Interviewer: The target is a cohesin domain of cell surface glycoprotein 1 from Acetivibrio thermocellus: VIMELDKTKVKVGDIITATIKIENMKNFAGYQLNIKYDPTMLEAIELETGSAIAKRTWPVTGGTVLQSDNYGKTTAVANDVGAGIINFAEAYSNLTKYRETGVAEETGIIGKIGFRVLKAGSTAIRFEDTTAMPGAIEGTYMFDWYGENIKGYSVVQPGEIVA

The starting design is an 86-residue minibinder: GETEKIEVLLRLDGKLEARLVEMEKIEKGKYIYYVLEHKIPAIDKETGEDILKPLYIVFVRPKEDPKERRLFIFVFGSRSKLIFPN

Modelled complex:
Amino acid sequence: VIMELDKTKVKVGDIITATIKIENMKNFAGYQLNIKYDPTMLEAIELETGSAIAKRTWPVTGGTVLQSDNYGKTTAVANDVGAGIINFAEAYSNLTKYRETGVAEETGIIGKIGFRVLKAGSTAIRFEDTTAMPGAIEGTYMFDWYGENIKGYSVVQPGEIVA
Amino acid sequence: GETEKIEVLLRLDGKLEARLVEMEKIEKGKYIYYVLEHKIPAIDKETGEDILKPLYIVFVRPKEDPKERRLFIFVFGSRSKLIFPN
């Protein structure tokens, strides 16, 4: 799973677009993400509206995976923007139908999040990488169309932001 | 065990909406864990049979934090794989 920023050398007031992608995620059917940032340096925003992301805001737009209406969907979100945490999950909920009638969605965009720069300085946006800490309740998880954890994938963090 | 209705933003089959959901409540250390079991259609990888596979959705908050922090886990297959840190 990959986070890419459209820019990392920015000014106060600029909006950074973070694009979250998967590549070659075998039989991908869903994810959980925990994204951490410094809330004194950055404000998380909905890209389509420019509105601040709140505790119960679905944080992403513009995804290309998990977008079919054919397979059902389960989602949950629990952001803590005061602590700089965006935490959400999404999966197809009829895995039988997805596997039997669909094509595995192994490469594409999970979604995009906006970050408005609030202060000058250096900061970062990071996935909470749990690939080295199995059983942690906070973090990054990927699931396949059998409802099994996908293992052996990399978590690719973006570059440092300088404002 | 003990249950509690909590307000969460959740989509199980319909639309994403804030709803009161009755969840199992587990107090451990500094945290309260809220666990929901949601069963979904899947194929058993080993047998090829159609099954209803458990998906566990877990929200967590500090016991004494006036700003509620809720985190969650998607865990398929077994409640015994849930680890509730202190």
């Amino acid at each position: 799973v990959i986070m890419e920023l459209d820019k990392t050398k920015v000014k106060v007031g600029d909006i950074i677009t973070a694009t979250i992608k998967i590549e070659n995620m075998k039989n991908f059917a869903g994810y959980q993400l925990n994204i951490k940032y410094d809330p004194t340096m950055l404000e998380a925003i909905e890209l389509e509206t420019g509105s601040a992301i709140a505790k119960r805001t679905w944080p992403v737009t513009g995804g290309t995976v998990l977008q079919s209406d054919n397979y059902g969907k389960t989602t949950a979100v629990a952001n803590d923007v005061g602590a700089g945490i965006i935490n959400f999950a999404e999966a197809y909920s009829n895995l039988t139908k997805y596997r039997e009638t669909g094509v595995a969605e192994e490469t594409g965009i999970i979604g995009k999040i906006g970050f408005r720069v609030l202060k000058a300085g250096s900061t970062a946006i990071r996935f909470e990488d749990t690939t080295a800490m199995p059983g942690a309740i906070e973090g990054t998880y990927m699931f396949d169309w059998y409802g099994e954890n996908i293992k052996g994938y990399s978590v690719v963090q973006p570059g440092e932001i300088v404002a | 065990g003990e249950t509690e209705k909590i307000e969460v933003l959740l989509r199980l089959d319909g639309k994403l909406e804030a709803r009161l959901v009755e969840m199992e409540k587990i107090e451990k250390g500094k945290y309260i864990y809220y666990v929901l079991e949601h069963k979904i259609p899947a194929i058993d990888k080993e047998t090829g049979e159609d099954i209803l596979k458990p998906l566990y959705i877990v929200f967590v908050r500090p016991k004494e934090d006036p700003k509620e922090r809720r985190l969650f886990i998607f865990v398929f297959g077994s409640r015994s794989k849930l680890i509730f840190p202190n």

How does it sit?

Designer: Every structure and binding outcome here is a prediction, with no measurement behind it. The binder's first strand pairs with the backbone of target Thr75 and Val77, and its third with Leu95 and Thr96. Its fifth strand lays Phe72, Phe74 and Phe76 across the target's sheet, around Ala76, Ala89 and Phe143. This is our first reference.

Interviewer: What does Arg11→Asn/Arg69→Asn/Ile73→Tyr do?

Designer: Predicted binding is unchanged, so the reference stays. Asn11 removes a positive charge near target Lys73, and Tyr73 lies against target Gly135 and Ile137. However, position 69 loses its salt bridge to target Glu138, so gains and losses may cancel.

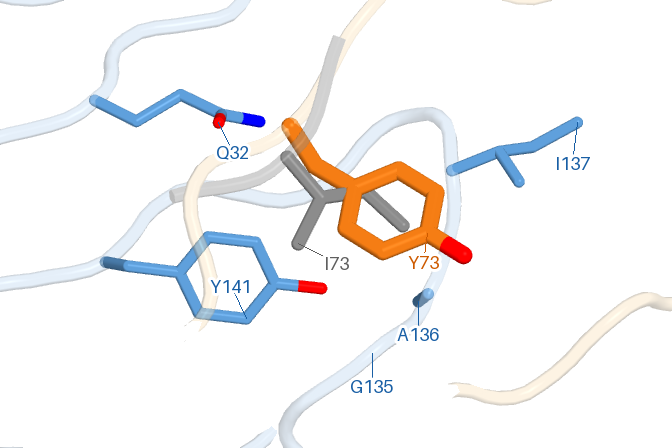
Ile73→Tyr near target Gln32, Gly135 and Ile137, with the old side chain gray, the new one orange and target residues blue. These views use one predicted model apiece and draw its polar contacts as dashes; some don't hold up in repeat predictions, and the text doesn't count them.

Interviewer: And Leu12→Tyr/Glu68→Asp/Arg69→Asn, all in loops?

Designer: The predicted effect is strongly negative. Asp68 gains a salt bridge to target Lys55, but position 12 loses its backbone hydrogen bond to target Thr74, and the bridges to target Glu138 and Arg56 disappear. No single substitution can be blamed.

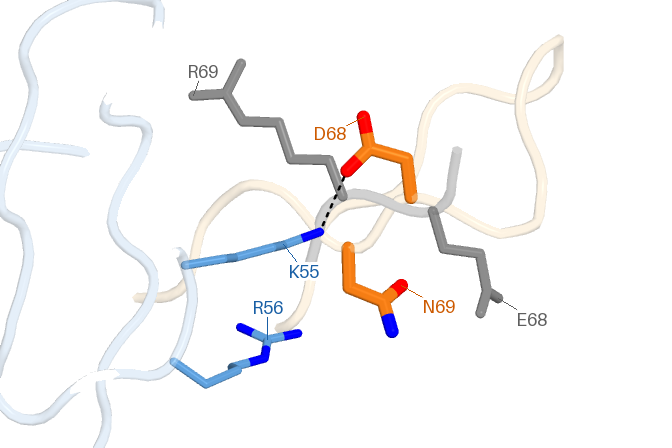
Arg69→Asn/Glu68→Asp near target Lys55 and Arg56, with the old binder overlaid on the new pose.

Interviewer: What about Glu7→Asp/Pro85→Val?

Designer: Predicted binding is slightly reduced. On the first strand, Asp7 keeps the salt bridge to target Arg56 but loses a backbone hydrogen bond to it, which may be the cost. Val85 touches target Ile137, as proline does.

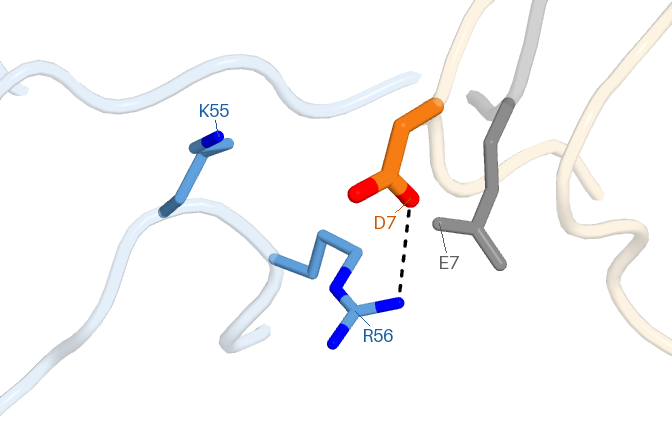
Glu7→Asp beside target Lys55 and Arg56.

Interviewer: How does Lys45→Ile fare?

Designer: It leaves predicted binding unchanged. Either loop residue rests on target Tyr146, suggesting that this contact needs no charge.

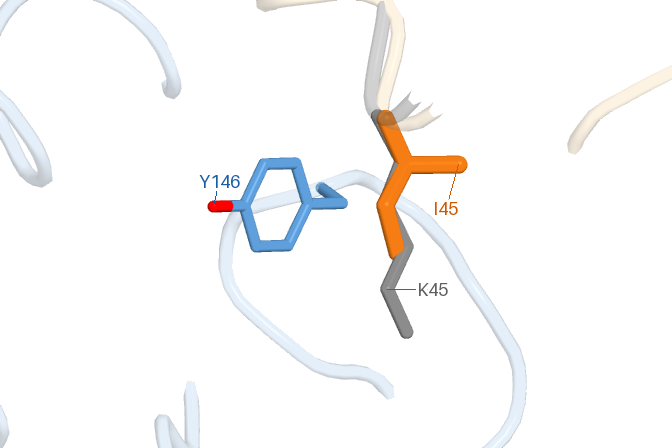
Lys45→Ile beside target Tyr146.

Interviewer: What happens with Phe72→Ala/Asn86→Gln?

Designer: The predicted effect is neutral. Position 72 leaves the patch around target Ala76, Phe88 and Ala89, instead touching Ile137 and Glu138 and making a backbone hydrogen bond to Asn87. That rearrangement may offset the missing ring. Position 86 makes no lasting contact either way.

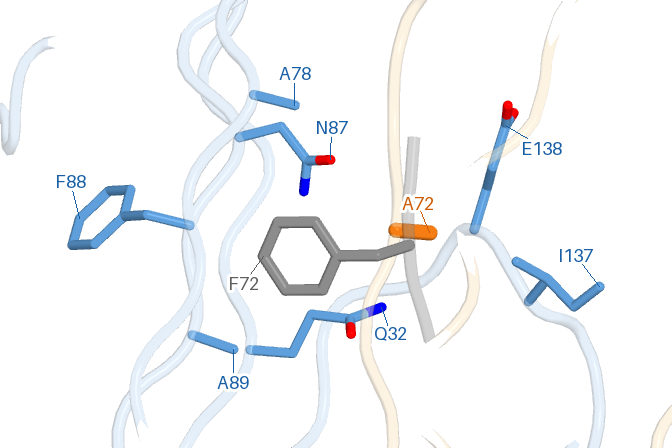
Phe72→Ala among target Gln32, Asn87, Ile137 and Glu138.

Interviewer: And Lys67→Asp/Arg69→Leu?

Designer: Predicted binding is improved, and this variant becomes the reference. In this loop, Asp67 adds a backbone hydrogen bond to target Lys55. Leu69 only grazes the target and gives up the Glu138 bridge, but removes a positive charge near target Lys36. A less positive loop may suit those lysines, though neither substitution is isolated.

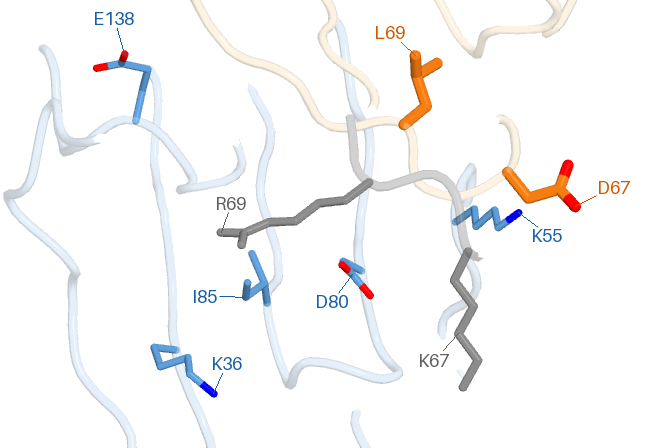
Lys67→Asp/Arg69→Leu with target Lys36, Lys55, Asp80 and Glu138.

Interviewer: What comes of Leu9→Pro/Glu68→Lys/Leu69→Ile?

Designer: Predicted binding is unchanged. Pro9 still meets target Arg56 and Val77, Ile69 remains peripheral, and Lys68 turns a repulsion with target Asp80 into a salt bridge. Backbone hydrogen bonds lost at binder Glu7 and Gly14 may counter that gain.

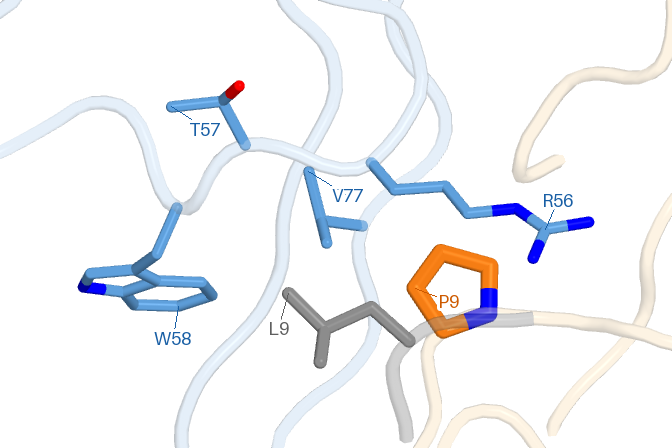
Leu9→Pro near target Arg56, Trp58 and Val77.

Interviewer: How about Glu7→Lys/Ile40→Val/Glu68→Arg?

Designer: The predicted effect is positive, and all three carry forward into the new reference. Arg68 pairs with target Asp80, while Val40 keeps the contacts with target Ser93 and Leu95. Lys7 trades a salt bridge for a like charge beside target Arg56, which looks unfavorable. The Asp80 bridge may help, but the previous variant forms one without a net gain, so the cause is uncertain.

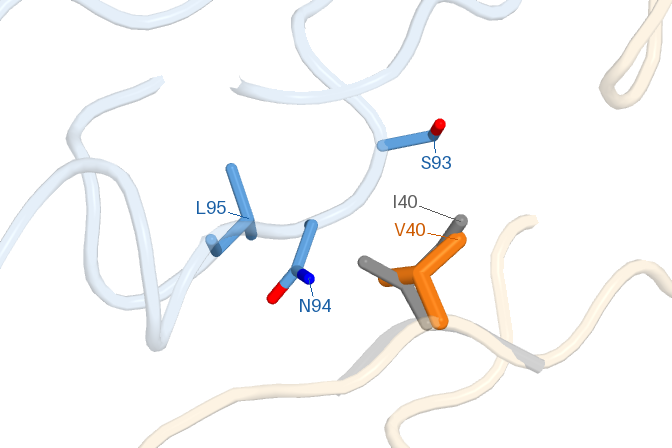
Ile40→Val beside target Ser93, Asn94 and Leu95.

Interviewer: What does Ile43→Pro do on the third strand?

Designer: Its predicted effect is neutral. Proline keeps target Tyr146 and exchanges Thr96 for Leu95, Arg99 and Trp145, while binder Val40 loses target Leu95. The packing seems merely redistributed.

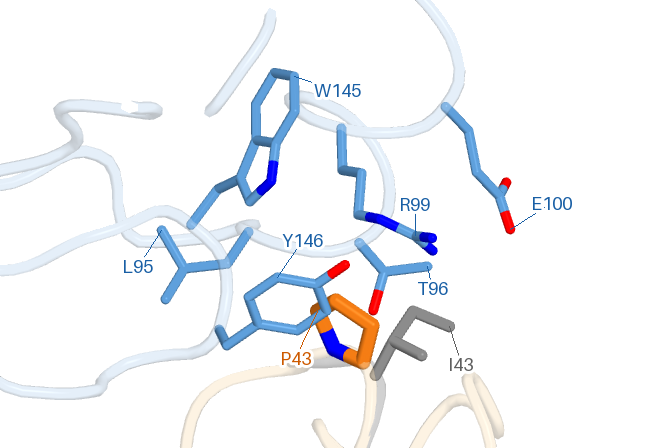
Ile43→Pro among target Leu95, Arg99, Trp145 and Tyr146.

Interviewer: And Ala42→Lys/Val60→Leu?

Designer: Predicted binding is reduced. Lys42 hydrogen-bonds to the backbone of target Tyr146, but binder Lys53 loses its own bond there, so the lysines may compete. Leu60 only brushes target Ile137, though it could share the blame.

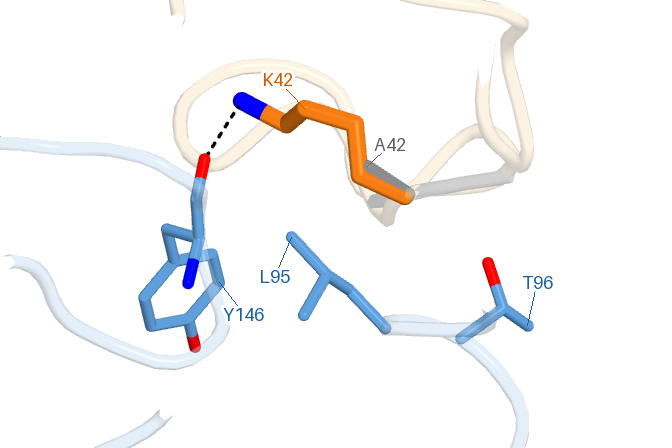
Ala42→Lys near target Leu95, Thr96 and Tyr146.

Interviewer: What about Ile83→Phe?

Designer: The predicted effect is negative. This loop position goes from no lasting contact to skimming target Gly135, while binder Arg70 loses its salt bridge to target Glu138. The larger ring may disturb the fit nearby.

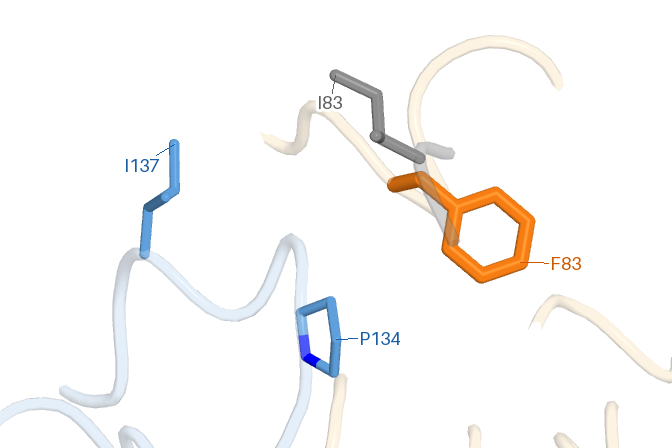
Ile83→Phe near target Pro134 and Ile137.

Interviewer: How does Ile43→His/Leu71→Ile compare?

Designer: It reduces predicted binding. In the reference, Leu71 occupies much of the patch that Phe72 covers in the starting design. Ile71 shifts from target Gln32 and Ala89 toward Val77 and Ala78, perhaps because it branches closer to the backbone. His43 also swaps target Thr96 for Arg99, so either substitution could be responsible.

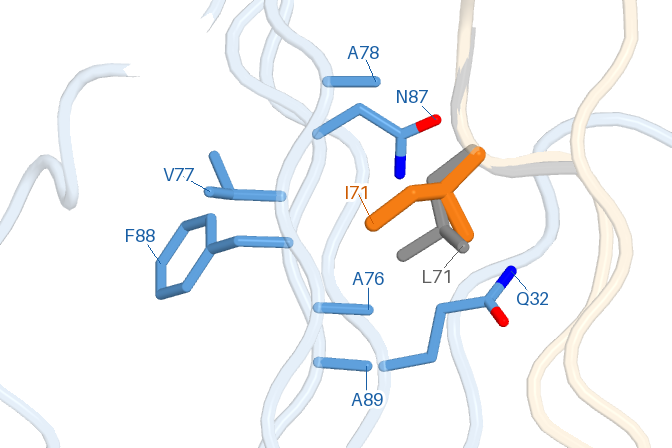
Leu71→Ile among target Gln32, Ala76, Asn87 and Ala89.

Interviewer: And Phe72→Ala by itself?

Designer: Predicted binding is improved, making this the reference. Ala72 keeps the backbone pairing with target Glu138, while contacts with target Ile137 and Gln32 go. Binder Arg11 and Leu16 gain packing on target Thr75. With Leu71 filling the central patch, the ring may be surplus bulk, which could explain the difference from the earlier Ala72 variant.

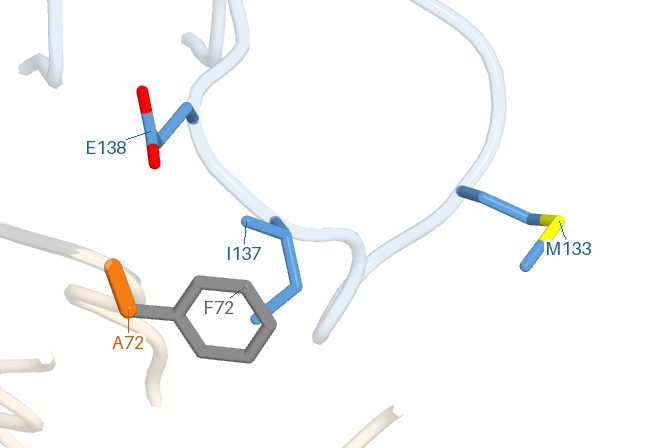
Phe72→Ala near target Met133, Ile137 and Glu138.

Interviewer: What does Ile43→Pro/Ile73→Gln/Val75→Leu give?

Designer: Predicted binding is unchanged. Pro43 again spreads across more of the target, but Gln73 loses target Gly135, and Leu75 drops faint contacts with target Phe143 and Asn149. The reference stays.

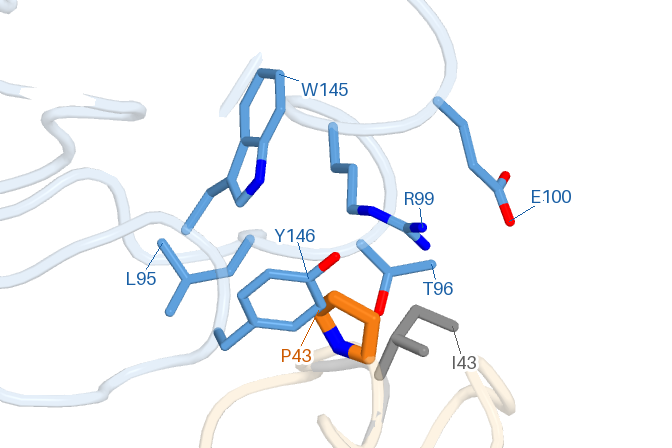
Ile43→Pro with target Leu95, Thr96, Arg99, Trp145 and Tyr146.

Interviewer: Which design is best overall?

Designer: The one carrying Glu7→Lys/Ile40→Val/Lys67→Asp/Glu68→Arg/Arg69→Leu/Phe72→Ala. Its predicted binding is greatly improved over the start, and its interface is modelled with confidence.

Its sequence is: GETEKIKVLLRLDGKLEARLVEMEKIEKGKYIYYVLEHKVPAIDKETGEDILKPLYIVFVRPKEDPDRLRLAIFVFGSRSKLIFPN

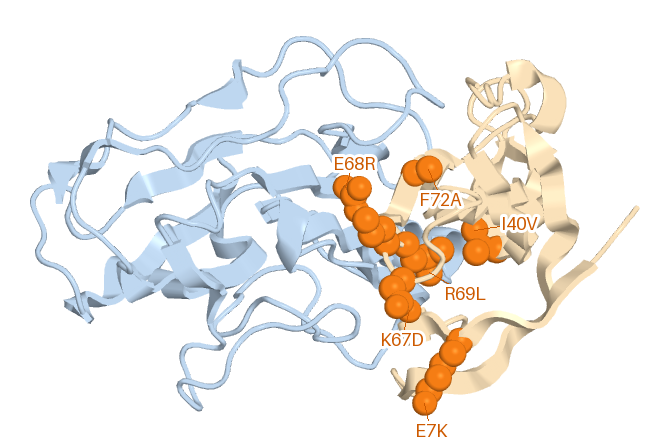
The final complex, with the target pale blue, the binder pale orange and side chains that differ from the start as orange spheres.

Interviewer: What does this target want from a binder?

Designer: The predictions favor backbone pairing around a hydrophobic center. Binder positions 9, 11, 41 and 72 pair with target Val77, Thr75, Leu95 and Glu138, respectively. Leu71, Phe74 and Phe76 cover the target's sheet, and with leucine seated there, a small residue is preferred at 72.

At the rim, they mostly favor complementary charges: Asp67 for target Lys55, Arg68 and Arg70 for target Asp80 and Glu138, and Lys53 for target Glu148. Position 43 accepts isoleucine or proline, and 45 lysine or isoleucine. The predictions argue against phenylalanine at 83 and, less certainly because they come in combinations, against tyrosine at 12, lysine at 42 and isoleucine at 71.